# Substitutions in a minibinder against CheW

The target was the chemotaxis protein CheW.

Target sequence: MAQALTALLAGGDDRQVISFEVAGQEFCLDVGSVRELRGFTEPTPMPDSPPYVTGVINLRGTVMPVIDLRARLGFAGLDAAARPVIVVIESGDDCAGLMVDAVCDTYTVAPEDVTPPPGFSEYSGDGLVSAVIKAGDKMIILLSADTLLPQGLAAAA

Starting binder sequence: ERPFSLIDFLEELLEAVKEQLEEVEDSEDDDGADGEIKRLRELYDLVKEILERLEKVNARRARRRP

Predicted structure:
Amino acid sequence: MAQALTALLAGGDDRQVISFEVAGQEFCLDVGSVRELRGFTEPTPMPDSPPYVTGVINLRGTVMPVIDLRARLGFAGLDAAARPVIVVIESGDDCAGLMVDAVCDTYTVAPEDVTPPPGFSEYSGDGLVSAVIKAGDKMIILLSADTLLPQGLAAAA
Amino acid sequence: ERPFSLIDFLEELLEAVKEQLEEVEDSEDDDGADGEIKRLRELYDLVKEILERLEKVNARRARRRP
């Protein structure tokens, strides 16, 4: 009984994340939210989209919006990355490409290194930041794929 | 609806960490709350360093040529 409880607590689920860089800061997403990584493909511009949506791409017959993560995070107009990468994310039936500056690596993150964001302000981005992860002497910001995906495409049903 | 700003988020995080650090220090948990104080202090320093770096990046973008 006590042994089983101890094993459950000690076996707290590590999570795997894929990290990437935007504006010199490292961010990550749960691996389960990432469909694939692709080199940059020029999106086709789309009128009347949010300012952080640069357009759409077609990946093997699937059309999806491309989100400029610099703009989504409040850094619109910064210098373009030399070789941006598209991180294809999904949640449910919705997909989007995240344009990031570079992809770093995968990490296995122990629960003790994860700090949930403080719940002290409704202006903290509507759950865009899921957690802050300490990795040695740097900080990695965990984002929510659900919050990143444009809601208007799915809500129309 | 206000667009998300990472700088604003980090400023709020910094204040929350500072407030939590003050609470731990006031509790006098055994003066050996060193682990929690150290963790919070390291988090504070990391957030502050990132915030300073991102503010420099934003200042470069906002500069009009003066």

Nobody measured binding here; every structure and outcome came from computer prediction.

## Step 1: I7L+E42R

We began with the binder's Ile7, which rested against target Phe75, and its Glu42, which formed a salt bridge with target Lys134. The result was a predicted loss, and the variant could not be placed reliably on CheW. Arginine beside lysine may have caused repulsion, though the two substitutions were not separated. The starting design remained the parent sequence.

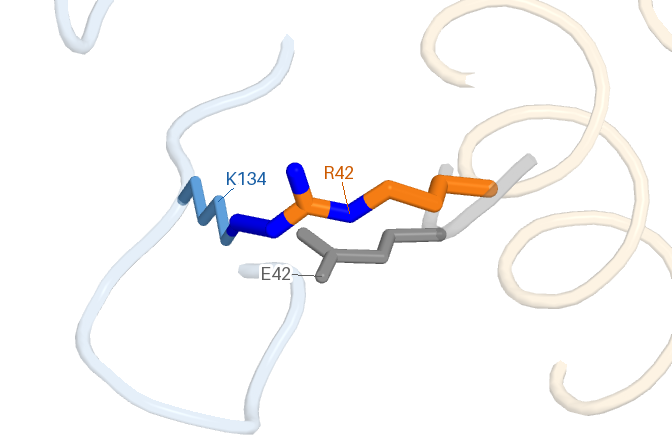
E42R beside target Lys134, with the old side chain gray, the new one orange and the target blue. In every panel, a dashed line is a polar contact in that particular model; some don't hold up in repeat predictions, and the text doesn't count them.

## Step 2: F4W+R39N

Binder Phe4 lay against target Leu73, Gly125 and Leu128, while binder Arg39 grazed target Thr115. The predicted effect was negative. No dependable complex emerged; perhaps tryptophan fitted the site poorly.

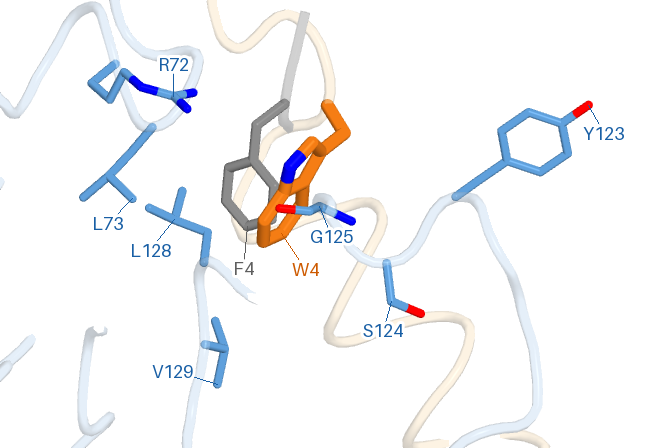
F4W overlaid on the earlier pose, near target Leu73, Gly125 and Leu128.

## Step 3: I50A+R61A

In the binder's second helix, Ile50 contacted target Gln25 and Met139. Its Arg61 hydrogen-bonded to the backbone of target Ala76 and leaned on Gly77 and Leu78.

This step brought a large predicted gain and became the parent sequence. The alanines only brushed the target, at Gln25, Met139 and Ala76. Elsewhere, binder Phe4, Phe9 and Leu43 picked up target Val129, Pro118 and Thr115, respectively, while packing on target Phe120 disappeared. Smaller side chains may have let the helices settle differently, but neither substitution could be credited alone.

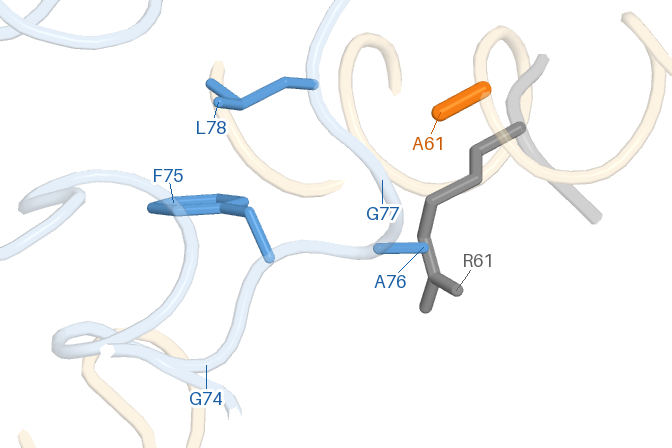
R61A beside target Ala76, Gly77 and Leu78.

## Step 4: F4H+F9V

Binder Phe4 now sat among target Leu73, Leu128 and Val129, and binder Phe9 covered target Pro117, Pro118, Val129 and Val132. Replacing both gave a predicted loss. Histidine made only glancing contacts, and valine held just target Gly125 and Val129. A polar ring and a short side chain probably buried less hydrophobic surface.

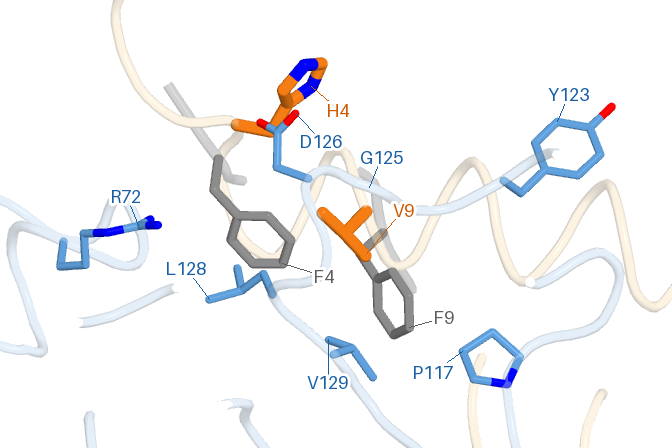
F4H+F9V near target Pro117, Gly125, Leu128 and Val129.

## Step 5: L6A+I7E

The binder's Leu6 and Ile7 shared target Phe75; Leu6 also touched target Phe27 and made a backbone hydrogen bond with target Leu73. Here the predicted effect was negative. Alanine kept that bond and target Phe75 but lost Phe27, and glutamate found no lasting partner. The likely cost was poorer cover for those aromatic rings.

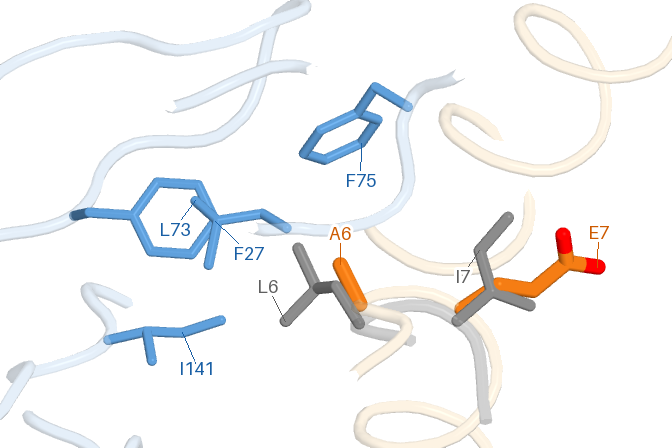
L6A+I7E with target Phe27, Leu73 and Phe75.

## Step 6: P3L+F9L

Binder Pro3 had no stable contact, whereas binder Phe9 spanned the target's proline and valine patch. A predicted loss followed. Binder Leu3 skimmed target Pro51, and binder Leu9 met target Tyr123 and Val129 but left the prolines. Proline stacks well on aromatic faces, which may explain the result.

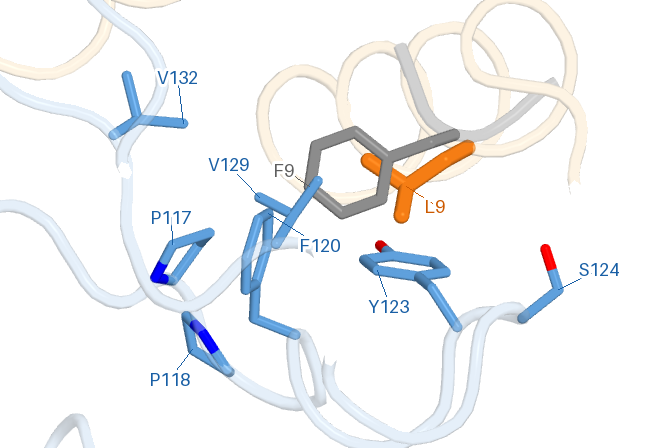
F9L among target Pro117, Pro118, Tyr123 and Val129.

## Step 7: F4W+S5I

We returned to binder Phe4, on target Leu73, Leu128 and Val129, along with binder Ser5, which lightly touched target Leu73 and Tyr123. The predicted loss was large, leaving no trustworthy placement. Tryptophan had now featured in two losses, suggesting that its double ring was too bulky here.

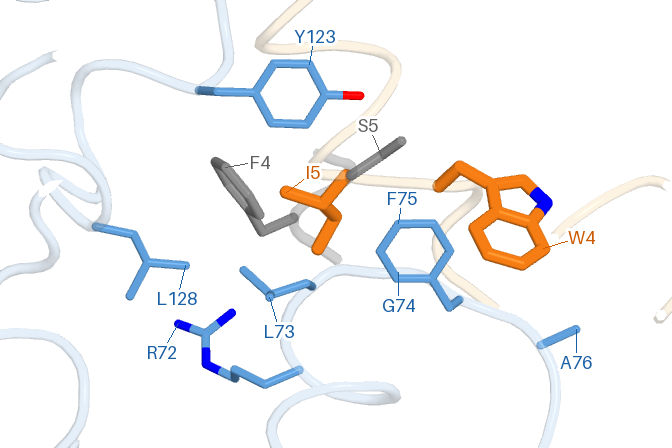
F4W+S5I overlaid on the earlier pose, near target Leu73, Tyr123 and Leu128.

## Step 8: F4M+L10V

Binder Phe4, in that same hydrophobic site, was next replaced together with binder Leu10, which just reached target Met139 and Ile141. The predicted effect was strongly negative, and the binder's position became uncertain. Both replacements were nonpolar, so shape and size presumably mattered too.

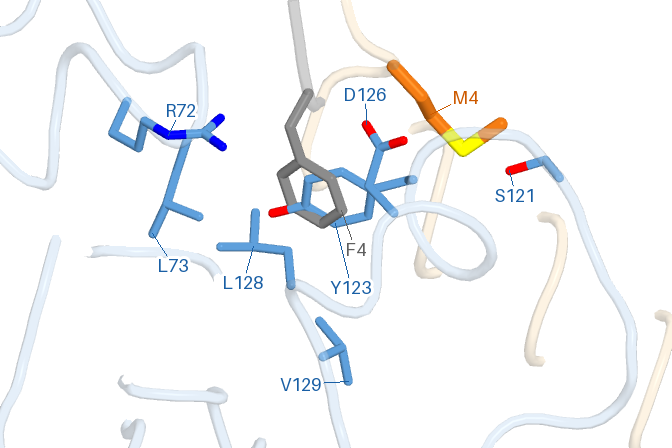
F4M near target Leu73, Leu128 and Val129.

## Step 9: L6P+L54H

Binder Leu6 contacted target Phe27 and Phe75 and bonded to the target's Leu73 backbone; binder Leu54 met target Ala23 and Phe75. We saw a large predicted loss, with no reliable complex to inspect. Proline lacks an amide hydrogen and could have broken the backbone bond, while histidine may have been too polar for its surroundings.

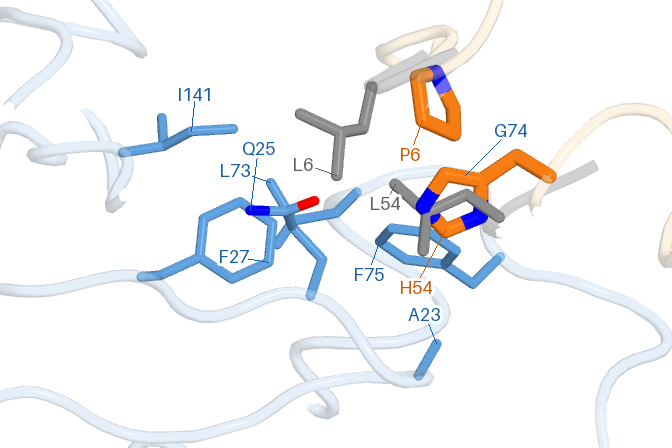
L6P+L54H around target Ala23, Phe27, Leu73 and Phe75.

## Step 10: R2Y+E12D

Binder Arg2 grazed target Glu122 and Asp126, and binder Glu12 rested on target Tyr123. The predicted effect was about neutral, so the parent sequence stayed. Tyrosine made no persistent contact and aspartate merely brushed target Phe120, suggesting that the original contacts contributed little.

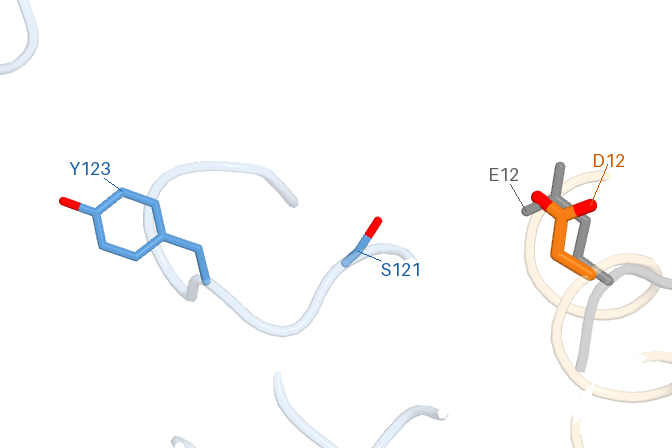
E12D near target Ser121 and Tyr123.

## Step 11: D8N+L13F+V57L+R60E

Binder Asp8 touched target Tyr123, and binder Leu13 touched target Pro118 and Val132. The binder's Val57 and Arg60 had no regular partners.

Together these substitutions produced a predicted gain and were carried forward. Phenylalanine added target Thr115 and Pro117, asparagine kept target Tyr123, leucine grazed target Ala23 and Leu78, and glutamate stayed free. Binder Leu10 also settled onto target Met139. Broader aromatic packing on the prolines was a plausible cause, though it was not isolated.

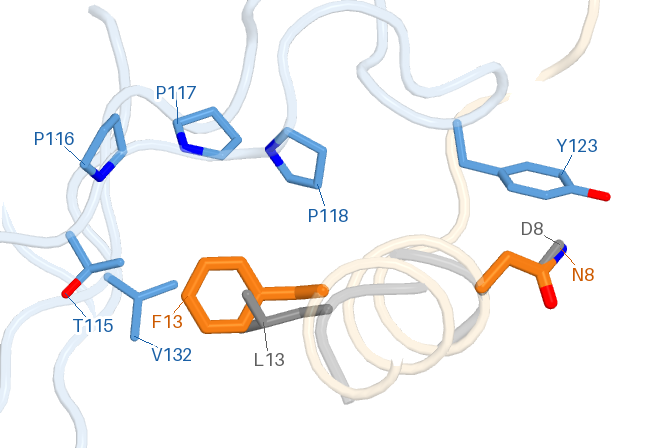
L13F+D8N with target Thr115, Pro117, Pro118, Tyr123 and Val132.

## Step 12: N8Q+A50L

In the new parent sequence, Asn8 lay on target Tyr123 and Ala50 scarcely reached target Gln25 and Met139. Lengthening both caused a large predicted loss. Glutamine lost its partner, and leucine pressed on target Gln25 and Ile141. Binder Ile7, Leu10 and Phe13 all shed contacts, so bulk at position 50 may have propped the first helix away, consistent with step 3.

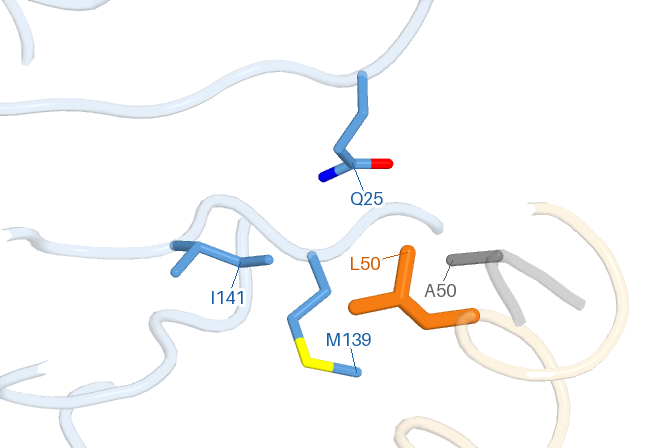
A50L facing target Gln25, Met139 and Ile141.

## Step 13: L43I+L46P

Binder Leu43 contacted target Thr115, and binder Leu46 lay along target Lys134, Asp137 and Lys138. The prediction was essentially unchanged, and the parent sequence was retained. Isoleucine moved to target Val132 and Lys134, and proline to target Met139. Proline usually strains a helix, but new hydrogen bonds from binder Glu12 to target Ser124 may have compensated.

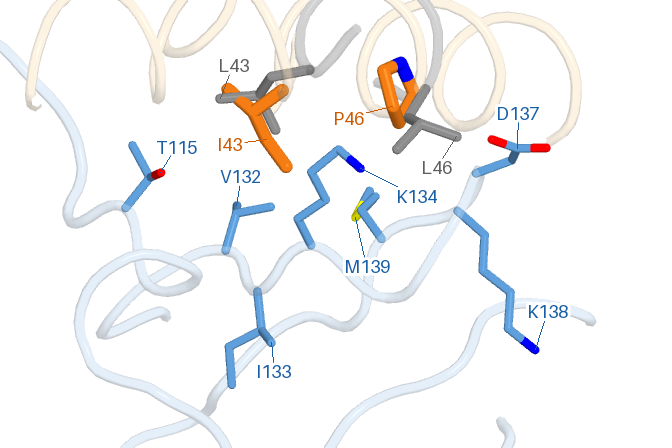
L43I+L46P near target Thr115, Val132, Lys134 and Met139.

## Step 14: R2I+A16V+L46Y+R65L

The binder's Arg2 touched target Tyr123, its Ala16 met target Pro118, and its Arg65 grazed target Gly77. Its Leu46 lay on target Lys134, Asp137 and Lys138. The combined predicted effect was negative.

Isoleucine and leucine found no stable partners, while valine added target Phe120. Tyrosine hydrogen-bonded to target Gln25 and reached Val132, Met139 and Ile141, yet binder Leu10 and Phe13 lost contacts. The ring may have crowded the first helix.

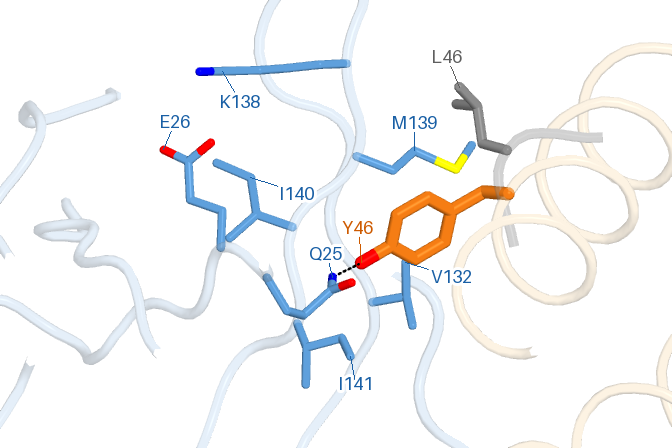
L46Y among target Gln25, Val132, Met139 and Ile141.

## Step 15: F9Y+L46F

Binder Phe9 contacted target Pro117, Tyr123, Ser124 and Val129, with binder Leu46 still beside the target's lysines. This pair gave a large predicted loss. Tyrosine kept most of the old contacts, but phenylalanine shifted to target Val132, Met139 and Ile141. Again binder Leu10 lost target Met139 and binder Phe13 lost target Thr115. That repetition suggested crowding by a ring at position 46, although the hydroxyl at position 9 could also have hurt.

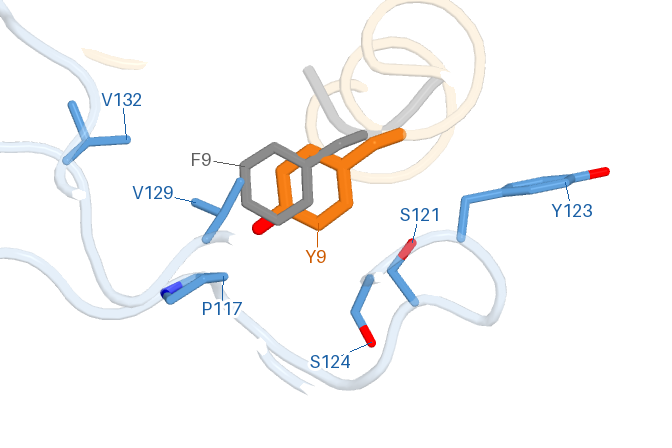
F9Y beside target Pro117, Ser124 and Val129.

## Step 16: A16M+R65N

Binder Ala16 sat against target Pro118, and binder Arg65 faintly touched target Gly77. The predicted effect was positive, and both substitutions were kept. Methionine stayed on target Pro118, asparagine had no lasting contact, and binder Phe9 regained target Pro118 and Val132. Methionine may have helped seat the helix, though its own contacts did not explain the gain.

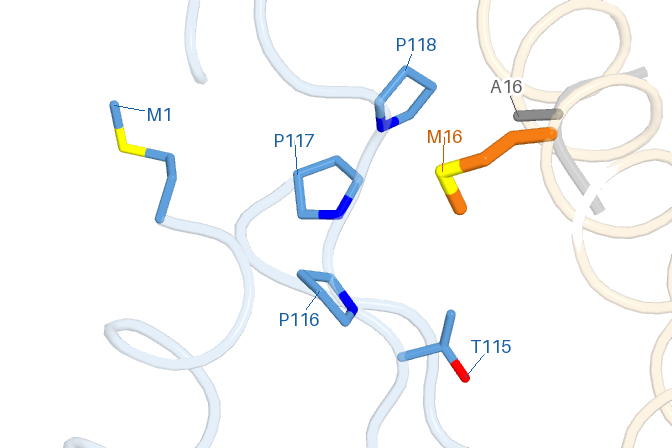
A16M near target Pro117 and Pro118.

## I50A+R61A+D8N+L13F+V57L+R60E+A16M+R65N

The best design combined steps 3, 11 and 16, for a large predicted gain over the start and a confidently modelled interface.

Final sequence: ERPFSLINFLEEFLEMVKEQLEEVEDSEDDDGADGEIKRLRELYDLVKEALERLEKLNAEAARRNP

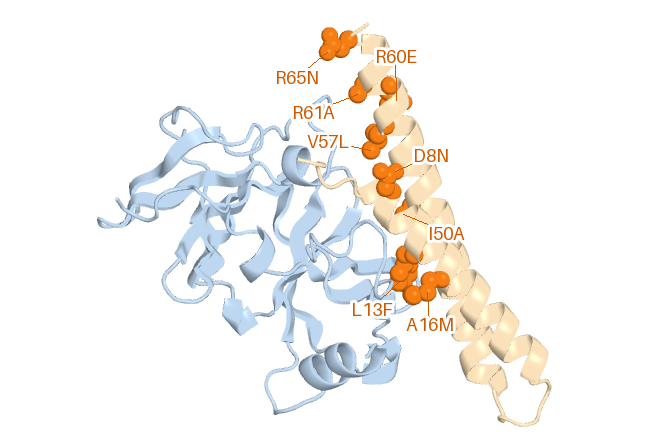
The final complex, with CheW pale blue, the binder pale orange and substituted side chains as orange spheres.

So what did CheW want from a binder? Substitutions always came in groups, so each preference was an inference. The predictions favored a hydrophobic face, with binder Phe4 on target Leu73, Leu128 and Val129, and binder Leu6, Ile7 and Leu54 around target Phe75. Binder Leu6 also supplied the backbone bond to target Leu73. Around target Pro118, they favored the binder's aromatic Phe9 and Phe13, flanked by Met16. Binder position 50 did best when small, and binder Glu42 offered a complementary charge to target Lys134.

The things to avoid in the binder, by these predictions, were replacing Phe4 or Phe9, putting short or polar side chains against target Phe75, and adding bulk at position 50 or an aromatic ring at 46, where new contacts appeared to come at the first helix's expense.